Engineer: The target is the ribosomal processing cysteine protease Prp from Eubacteriales.

Target sequence: MIHTVVFRDQEDRVRGFHISGHAGYGQAGEDVVCAAVSMLAINTANAIERLAEDRFSMTADDEKGDMLYSVEGIPSREASLLLEALVLGLEGMADDENYAEYIDLTFQEV

Starting minibinder: QSKRNFESREDWKKAMKEYLEELEEEYEELLEEVNSDDFSAFSAPPGMDSETYREALKIFLTYALSAIRALLEQLD

In silico complex, binder last:
């Protein structure tokens, strides 16, 4: 099971995300879904770096398939839009009957 | 990228739109290649076999393109 957690603040702004589970020890479908989720997350982080002025922290462990990302302070309009796009992608995967058994998506207040 | 190029909402929207359009084109081309019989051009990351990588790319590109297109629609 790939666990995706999206962090929202009190004003419902996306502040970051955490992707966890494991890589290299899962079933083949789980490995594929883990790779796809990681690609979505990395794409989002790169877009924010290119198009937004936000400072951020990111840690990743490729062997464990773990990634923690957060924007410092109140997210800019650019970062907020790009993070909401990530949420749309994750929701799409988690709602897809072919992938729903391999991924969950939860929201946590920060 | 210059953090001051966005003196107006129109400048900001133009920069975001150009980035997303470029990315959409690149991902559409990659998705076409990934779906073709000639998909052999990419080295998978260490620890991942080619079939897993190909399948993951298909999923990623499908949902990434969907998100890009939704964002482009918001920017119109």
């Amino acid at each position: 099971m790939i666990h995706t957690v999206v962090f929202r603040d009190q004003e419902d702004r996306v502040r970051g995300f955490h992707i966890s589970g494991h890589a290299g020890y899962g079933q083949a479908g789980e490995d594929v879904v883990c790779a796809a989720v990681s690609m979505l997350a990395i794409n989002t982080a790169n877009a924010i770096e290119r198009l937004a002025e936000d400072r951020f922290s990111m840690t990743a462990d490729d062997e464990k398939g773990d990634m923690l990302y957060s924007v410092e302070g109140i997210p800019s309009r650019e970062a907020s839009l790009l993070l909401e796009a990530l949420v749309l992608g994750l929701e799409g995967m988690a709602d897809d009957e072919n992938y729903a058994e391999y991924i969950d998506l939860t929201f946590q207040e920060v | 990228q210059s953090k001051r190029n966005f003196e107006s909402r129109e400048d900001w929207k133009k920069a975001m739109k150009e980035y997303l359009e470029e990315l959409e084109e690149e991902y559409e081309e990659l998705l076409e290649e990934v779906n073709s019989d000639d998909f052999s051009a990419f080295s998978a990351p260490p620890g991942m076999d080619s079939e897993t990588y190909r399948e993951a790319l298909k999923i990623f590109l499908t949902y990434a393109l969907s998100a890009i297109r939704a964002l482009l629609e918001q920017l119109d």

Analyst: All structures and binding effects here are computed, and none has been tested by experiment.

Engineer: The first round is F6N/M48H/E55D/A56I, two swaps in the binder's loops and two in helix 2. What happens?

Analyst: It ranks lower than the starting design, which stays as the template. Neither version settles into a reliable position on the target, so there are no trustworthy contacts to explain the drop.

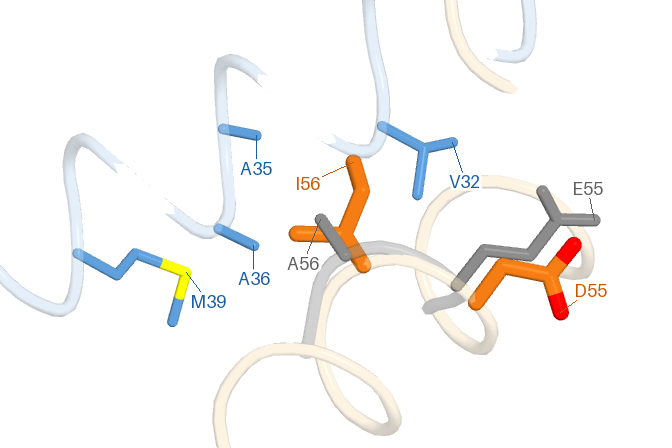
Binder swaps A56I and E55D near target Val32, Ala35, Ala36 and Met39, with old side chains gray, new ones orange and target residues blue. Throughout, dashed lines are the polar contacts of just the one model drawn; only those that persist from model to model count as bonds in the text.

Engineer: What about F6Y/Q74R, in a loop and in helix 2?

Analyst: Computed binding goes up, and this becomes the template. The binder now has a credible placement, yet neither its Tyr6 nor its Arg74 keeps a consistent contact with the target, so the contacts leave the gain unexplained.

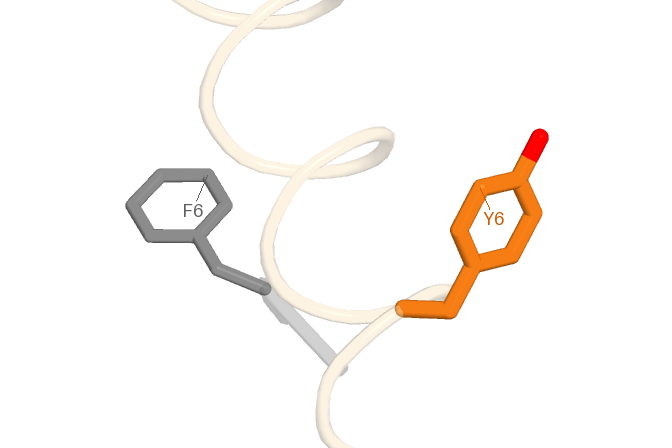
F6Y, with the old binder laid onto the new pose and no target residue near enough to draw.

Engineer: How does I59V/Y63F fare, with both in helix 2?

Analyst: The pair is predicted to strengthen binding and is carried forward. Binder Val59 keeps isoleucine's contacts with target Ala36, Met93 and Tyr99, while letting go of Val32, which binder Ala56 picks up. Binder Phe63 still lies against target Gly92, Met93, Asp96 and Tyr99, though it loses Gly89 and the tyrosine's hydrogen bond to Asp96. That bond appears dispensable. Slightly smaller nonpolar side chains may fit this patch more closely, but neither swap is seen alone.

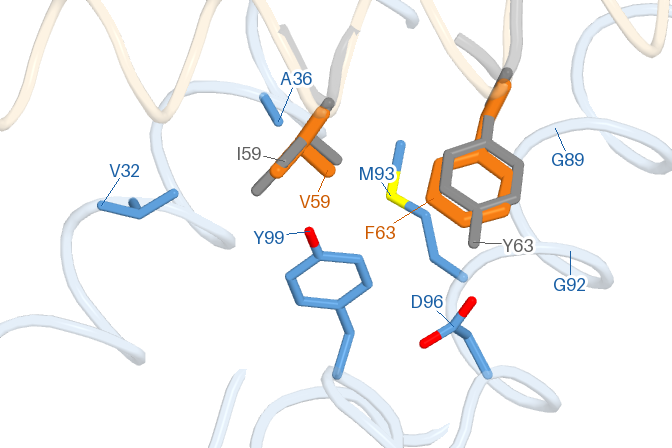
Y63F and I59V beside target Val32, Ala36, Gly89, Gly92, Met93, Asp96 and Tyr99.

Engineer: And Y6H/A56F, in the early loop and helix 2?

Analyst: Computed binding falls sharply, so the template stays. In it, binder Tyr6 now rests against target Glu78, and binder Ala56 against target Val32 and Ala35. With the swaps, the whole placement becomes uncertain. A rigid phenyl ring may be hard to fit where a methyl group sits close to the target's helix, though the histidine could also be responsible.

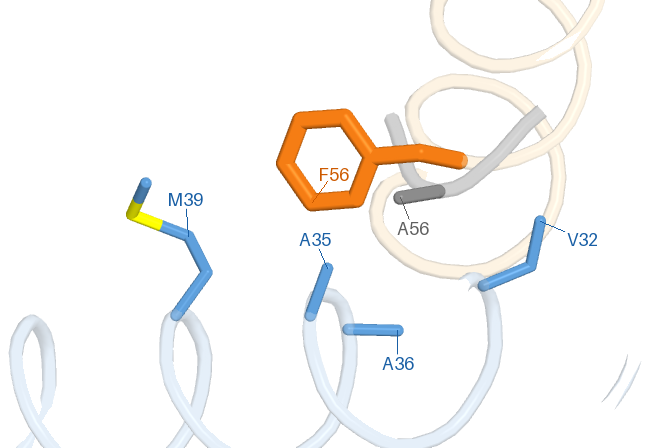
A56F near target Val32, Ala35, Ala36 and Met39.

Engineer: What does A64V/L75I do in helix 2?

Analyst: It ranks lower and is dropped. Binder Val64 presses on target Leu40, which alanine only grazes, and binder Tyr27 gains contact with target Asn43. However, binder Ile75 loses leucine's hold on target Leu81. That loss may outweigh the gains. Both new residues also branch right next to the backbone, which helices tend to accommodate less well.

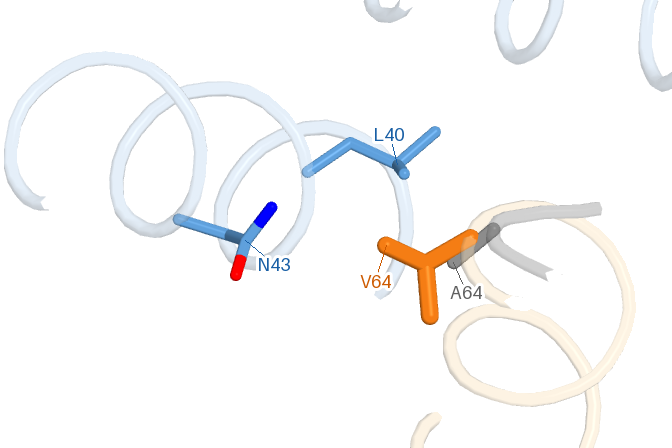
A64V beside target Leu40 and Asn43.

Engineer: Staying in that helix, what about A56L/A67P?

Analyst: Predicted binding is essentially unchanged, and so is the template. Binder Leu56 adds target Ala36 and Met39 to Val32 and Ala35, while binder Pro67 adds target Leu88 to Ala85. Binder Val59 also reaches target Val32. In exchange, binder Thr52 loses Val32, and binder Tyr53 and Leu57 lose target Met39. The leucine seems to take over surface its neighbors already cover, and proline may strain the helix.

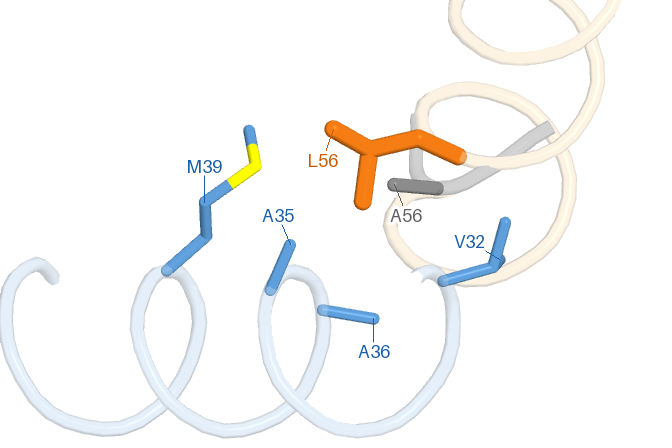
A56L among target Val32, Ala35, Ala36 and Met39.

Engineer: What comes of L71I alone, also in helix 2?

Analyst: That swap is predicted to strengthen binding, and it joins the template. Binder Ile71 keeps leucine's contacts with target Leu81 and Ala85 and adds Leu88. The two side chains are the same size and similarly hydrophobic, so the gain probably comes from shape, with isoleucine's branch better placed for this nonpolar face.

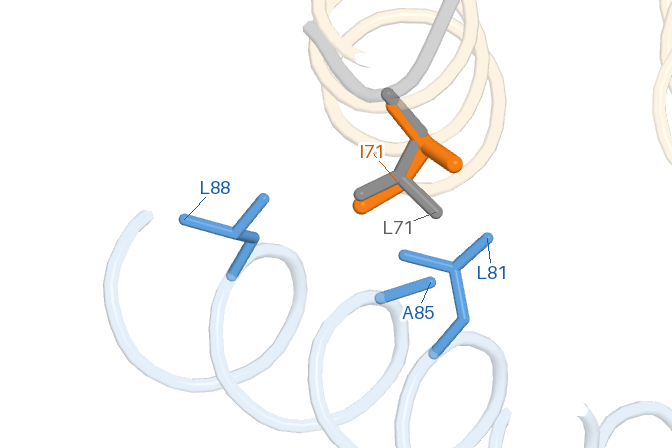
L71I against target Leu81, Ala85 and Leu88.

Engineer: How about W12Y/A70M, in helices 1 and 2 respectively?

Analyst: It ranks much lower and is set aside. Binder Trp12 spans target Arg77, Glu78 and Leu81, but tyrosine misses Leu81, and binder Leu75 loses that residue too. Binder Met70 leans fully on target Leu88, which alanine only brushes. Uncovering Leu81 is a plausible cost, whether because tyrosine's hydroxyl redirects the ring or because the long methionine shifts the helix.

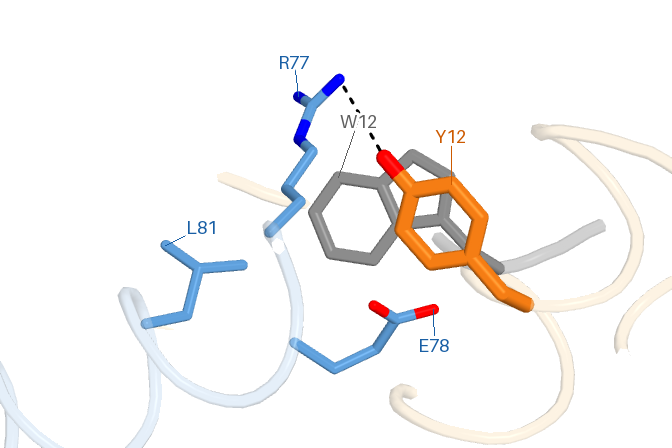
W12Y beside target Arg77, Glu78 and Leu81.

Engineer: What follows from K3H/E55V, in the early loop and helix 2?

Analyst: Computed binding drops steeply, and neither swap is kept. Binder Lys3 lies along target Glu53 and hydrogen-bonds to its backbone, whereas histidine makes no lasting contact. At binder position 55, both glutamate and valine touch target Val32. The visible loss is therefore at position 3, where a long, positive side chain may suit an acidic loop, but the valine cannot be ruled out.

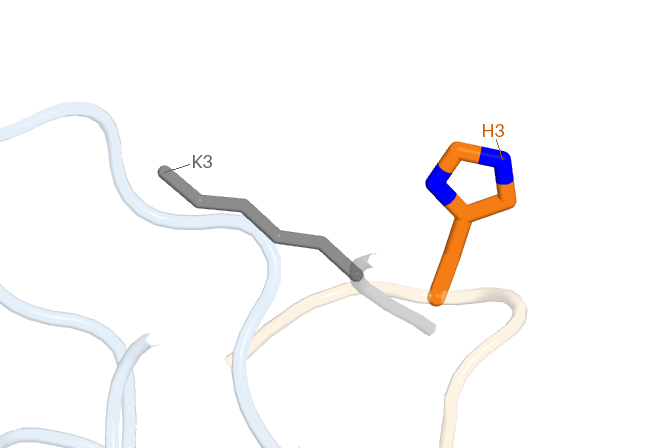
K3H, with the old binder superposed on the new pose and no target residue within drawing range.

Engineer: And Y19R/I71L, one in each helix?

Analyst: This is predicted to weaken binding greatly, so the template holds. Binder Tyr19 covers target Ala47, Arg50 and Leu51, while arginine keeps only Leu51 and may be repelled by Arg50. Returning binder position 71 to leucine gives up target Leu88, undoing the earlier gain. Binder Met16 also loses target Leu51 and Leu82, and binder Leu75 loses target Leu81. A new contact between binder Ala56 and target Met39 appears to be little compensation.

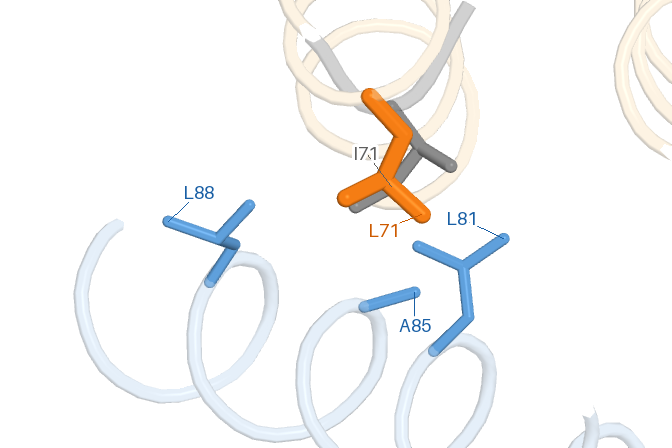
I71L next to target Leu81, Ala85 and Leu88.

Engineer: What does Y19W do by itself?

Analyst: It ranks far below the template and is discarded. Binder Trp19 touches the same target residues as tyrosine: Ala47, Arg50 and Leu51. The changes lie elsewhere. Binder Trp12 loses target Arg77, which binder Arg9 now meets, while binder Met16 loses target Leu81 and binder Ile71 loses target Leu88. The larger ring may wedge the binder out of its fit.

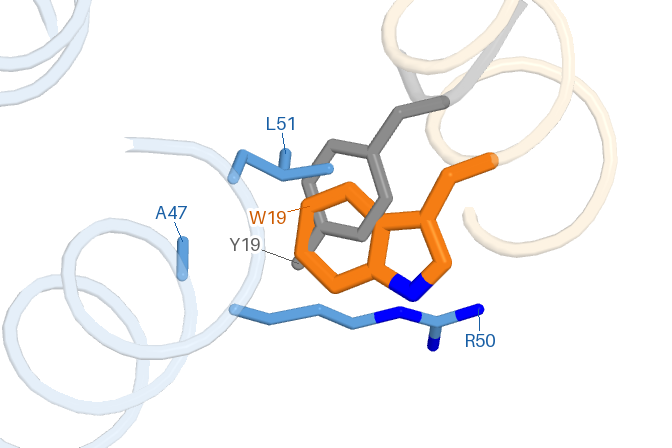
Y19W against target Ala47, Arg50 and Leu51.

Engineer: What about R9D/W12F, both in helix 1?

Analyst: Computed binding goes up, making this the new template. Binder Arg9 puts a positive charge near target Arg77, and aspartate turns that into a salt bridge. Binder Phe12 keeps all of tryptophan's partners, including the target Leu81 that tyrosine misses. The gain comes despite binder Lys3, Tyr19 and Tyr27 losing their contacts with target Glu53, Arg50 and Asn43, respectively. Charge reversal is an appealing explanation, although the smaller ring may contribute.

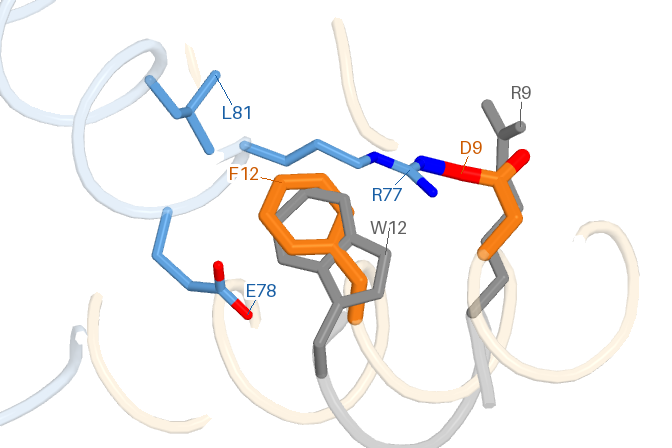
W12F and R9D beside target Arg77, Glu78 and Leu81.

Engineer: How does T52D/A67G turn out in helix 2?

Analyst: It ranks about level, and the template is retained. Binder Asp52 keeps target Val32 but loses threonine's contact with target Asp31, perhaps through like-charge repulsion. Binder Gly67 only skims target Ala85, Leu88 and Gly89, where alanine sits firmly on the first two. Binder Lys3 gains the target stretch from Leu51 to Glu53, while binder Met16, Ala56 and Leu75 lose target Leu82, Ala35 and Leu81, respectively. These shifts may simply cancel.

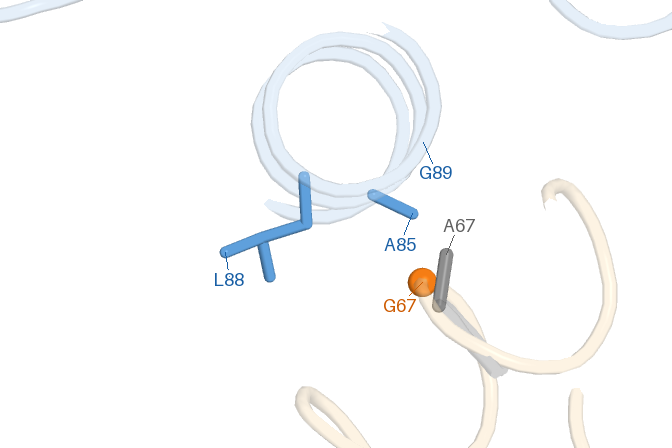
A67G near target Ala85, Leu88 and Gly89.

Engineer: And Y19F/D49S/A67G/A70G, spread over both helices and the loop between them?

Analyst: Together they are predicted to strengthen binding, and all enter the template. Binder Phe19 keeps target Ala47 and Leu51, regains Arg50 and adds Leu82, suggesting that a ring without a hydroxyl nestles further into this largely nonpolar patch. Binder position 49 has no persistent target contact either way. Binder Gly67 loosens alanine's contact with target Ala85 and Leu88, and Gly70 just grazes Leu88, as alanine does.

Elsewhere, binder Tyr6 hydrogen-bonds to target Glu78 and binder Glu26 forms a salt bridge with target Arg50, while binder Ile71 and Leu75 lose target Leu81. The glycines may let the helices settle differently, but no single swap can take the credit.

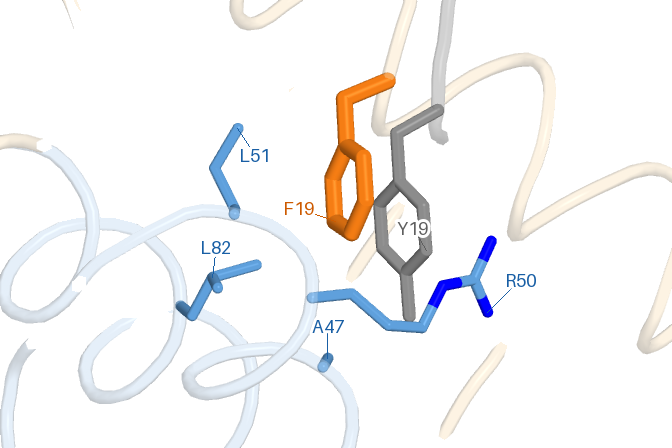
Y19F among target Ala47, Arg50, Leu51 and Leu82.

Engineer: What about L23Q/A41V, in helix 1 and the connecting loop?

Analyst: Computed binding hardly moves, and the swaps are left out. Binder Leu23 lightly brushes target Ala47 and Arg50, whereas glutamine has no regular partner, and binder position 41 has none with either residue. Binder Tyr27 gains a hydrogen bond to target Asn43, but binder Phe19 loses target Arg50 and Leu82, and binder Glu26 loses its salt bridge. Those contacts may be individually modest, or offset by the new bond.

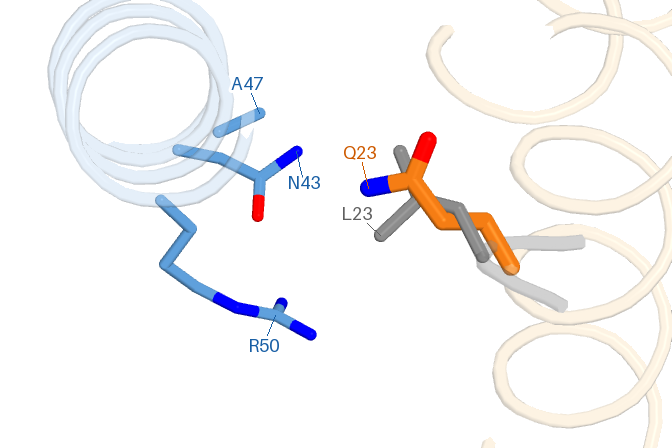
L23Q near target Asn43, Ala47 and Arg50.

Engineer: What is the effect of Y27F, in helix 1?

Analyst: Its rank is much the same, so the template stands. Binder Phe27 sits against target Asn43, which tyrosine only skims, and binder Ile71 regains target Leu81. A nonpolar ring may gain little from a polar amide, and the added contacts bring no clear predicted benefit.

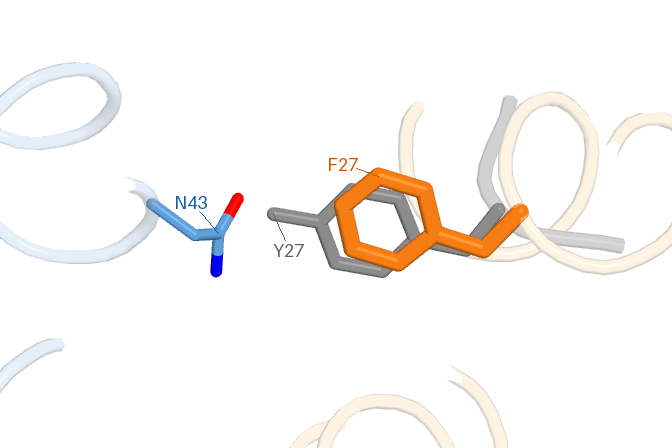
Y27F beside target Asn43.

Engineer: Which design comes out best overall?

Analyst: The one carrying F6Y/R9D/W12F/Y19F/D49S/I59V/Y63F/A67G/A70G/L71I/Q74R. It ranks far above the start and has a confidently modeled interface.

Final sequence: QSKRNYESDEDFKKAMKEFLEELEEEYEELLEEVNSDDFSAFSAPPGMSSETYREALKVFLTFALSGIRGILERLD

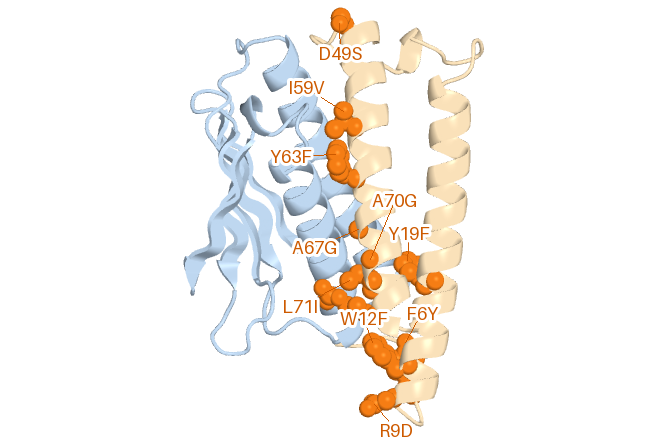
The final complex, with the target pale blue, the binder pale orange and side chains that differ from the start as orange spheres.

Engineer: So what does this target want from a binder?

Analyst: The predictions favor closely fitted nonpolar side chains on both helices. In binder helix 1, that means Phe12 against target Arg77, Glu78 and Leu81, Met16 against Leu51, Leu81 and Leu82, and Phe19 against Ala47, Arg50, Leu51 and Leu82. In binder helix 2, Ala56, Val59 and Phe60 cover the target helix from Val32 to Asn43, with Tyr53 and Leu57 on target Met39. Binder Phe63 covers the area around target Gly92 and Met93, and Ile71 reaches target Leu88.

Around the edges, the favored design matches the target's charges and polar groups: binder Asp9 with target Arg77, binder Glu26 with target Arg50, binder Ser2 and Tyr6 with target Glu78, and binder Lys3 with target Glu53.

The clearest things to avoid are tryptophan at binder position 19 and leucine in place of Ile71. On evidence from combined swaps, the predictions also caution against positive charges at binder positions 9 and 19, histidine at 3 or 6, tyrosine at 12, phenylalanine at 56 and methionine at 70. Extra bulk appears to help little when it costs neighboring residues their contacts.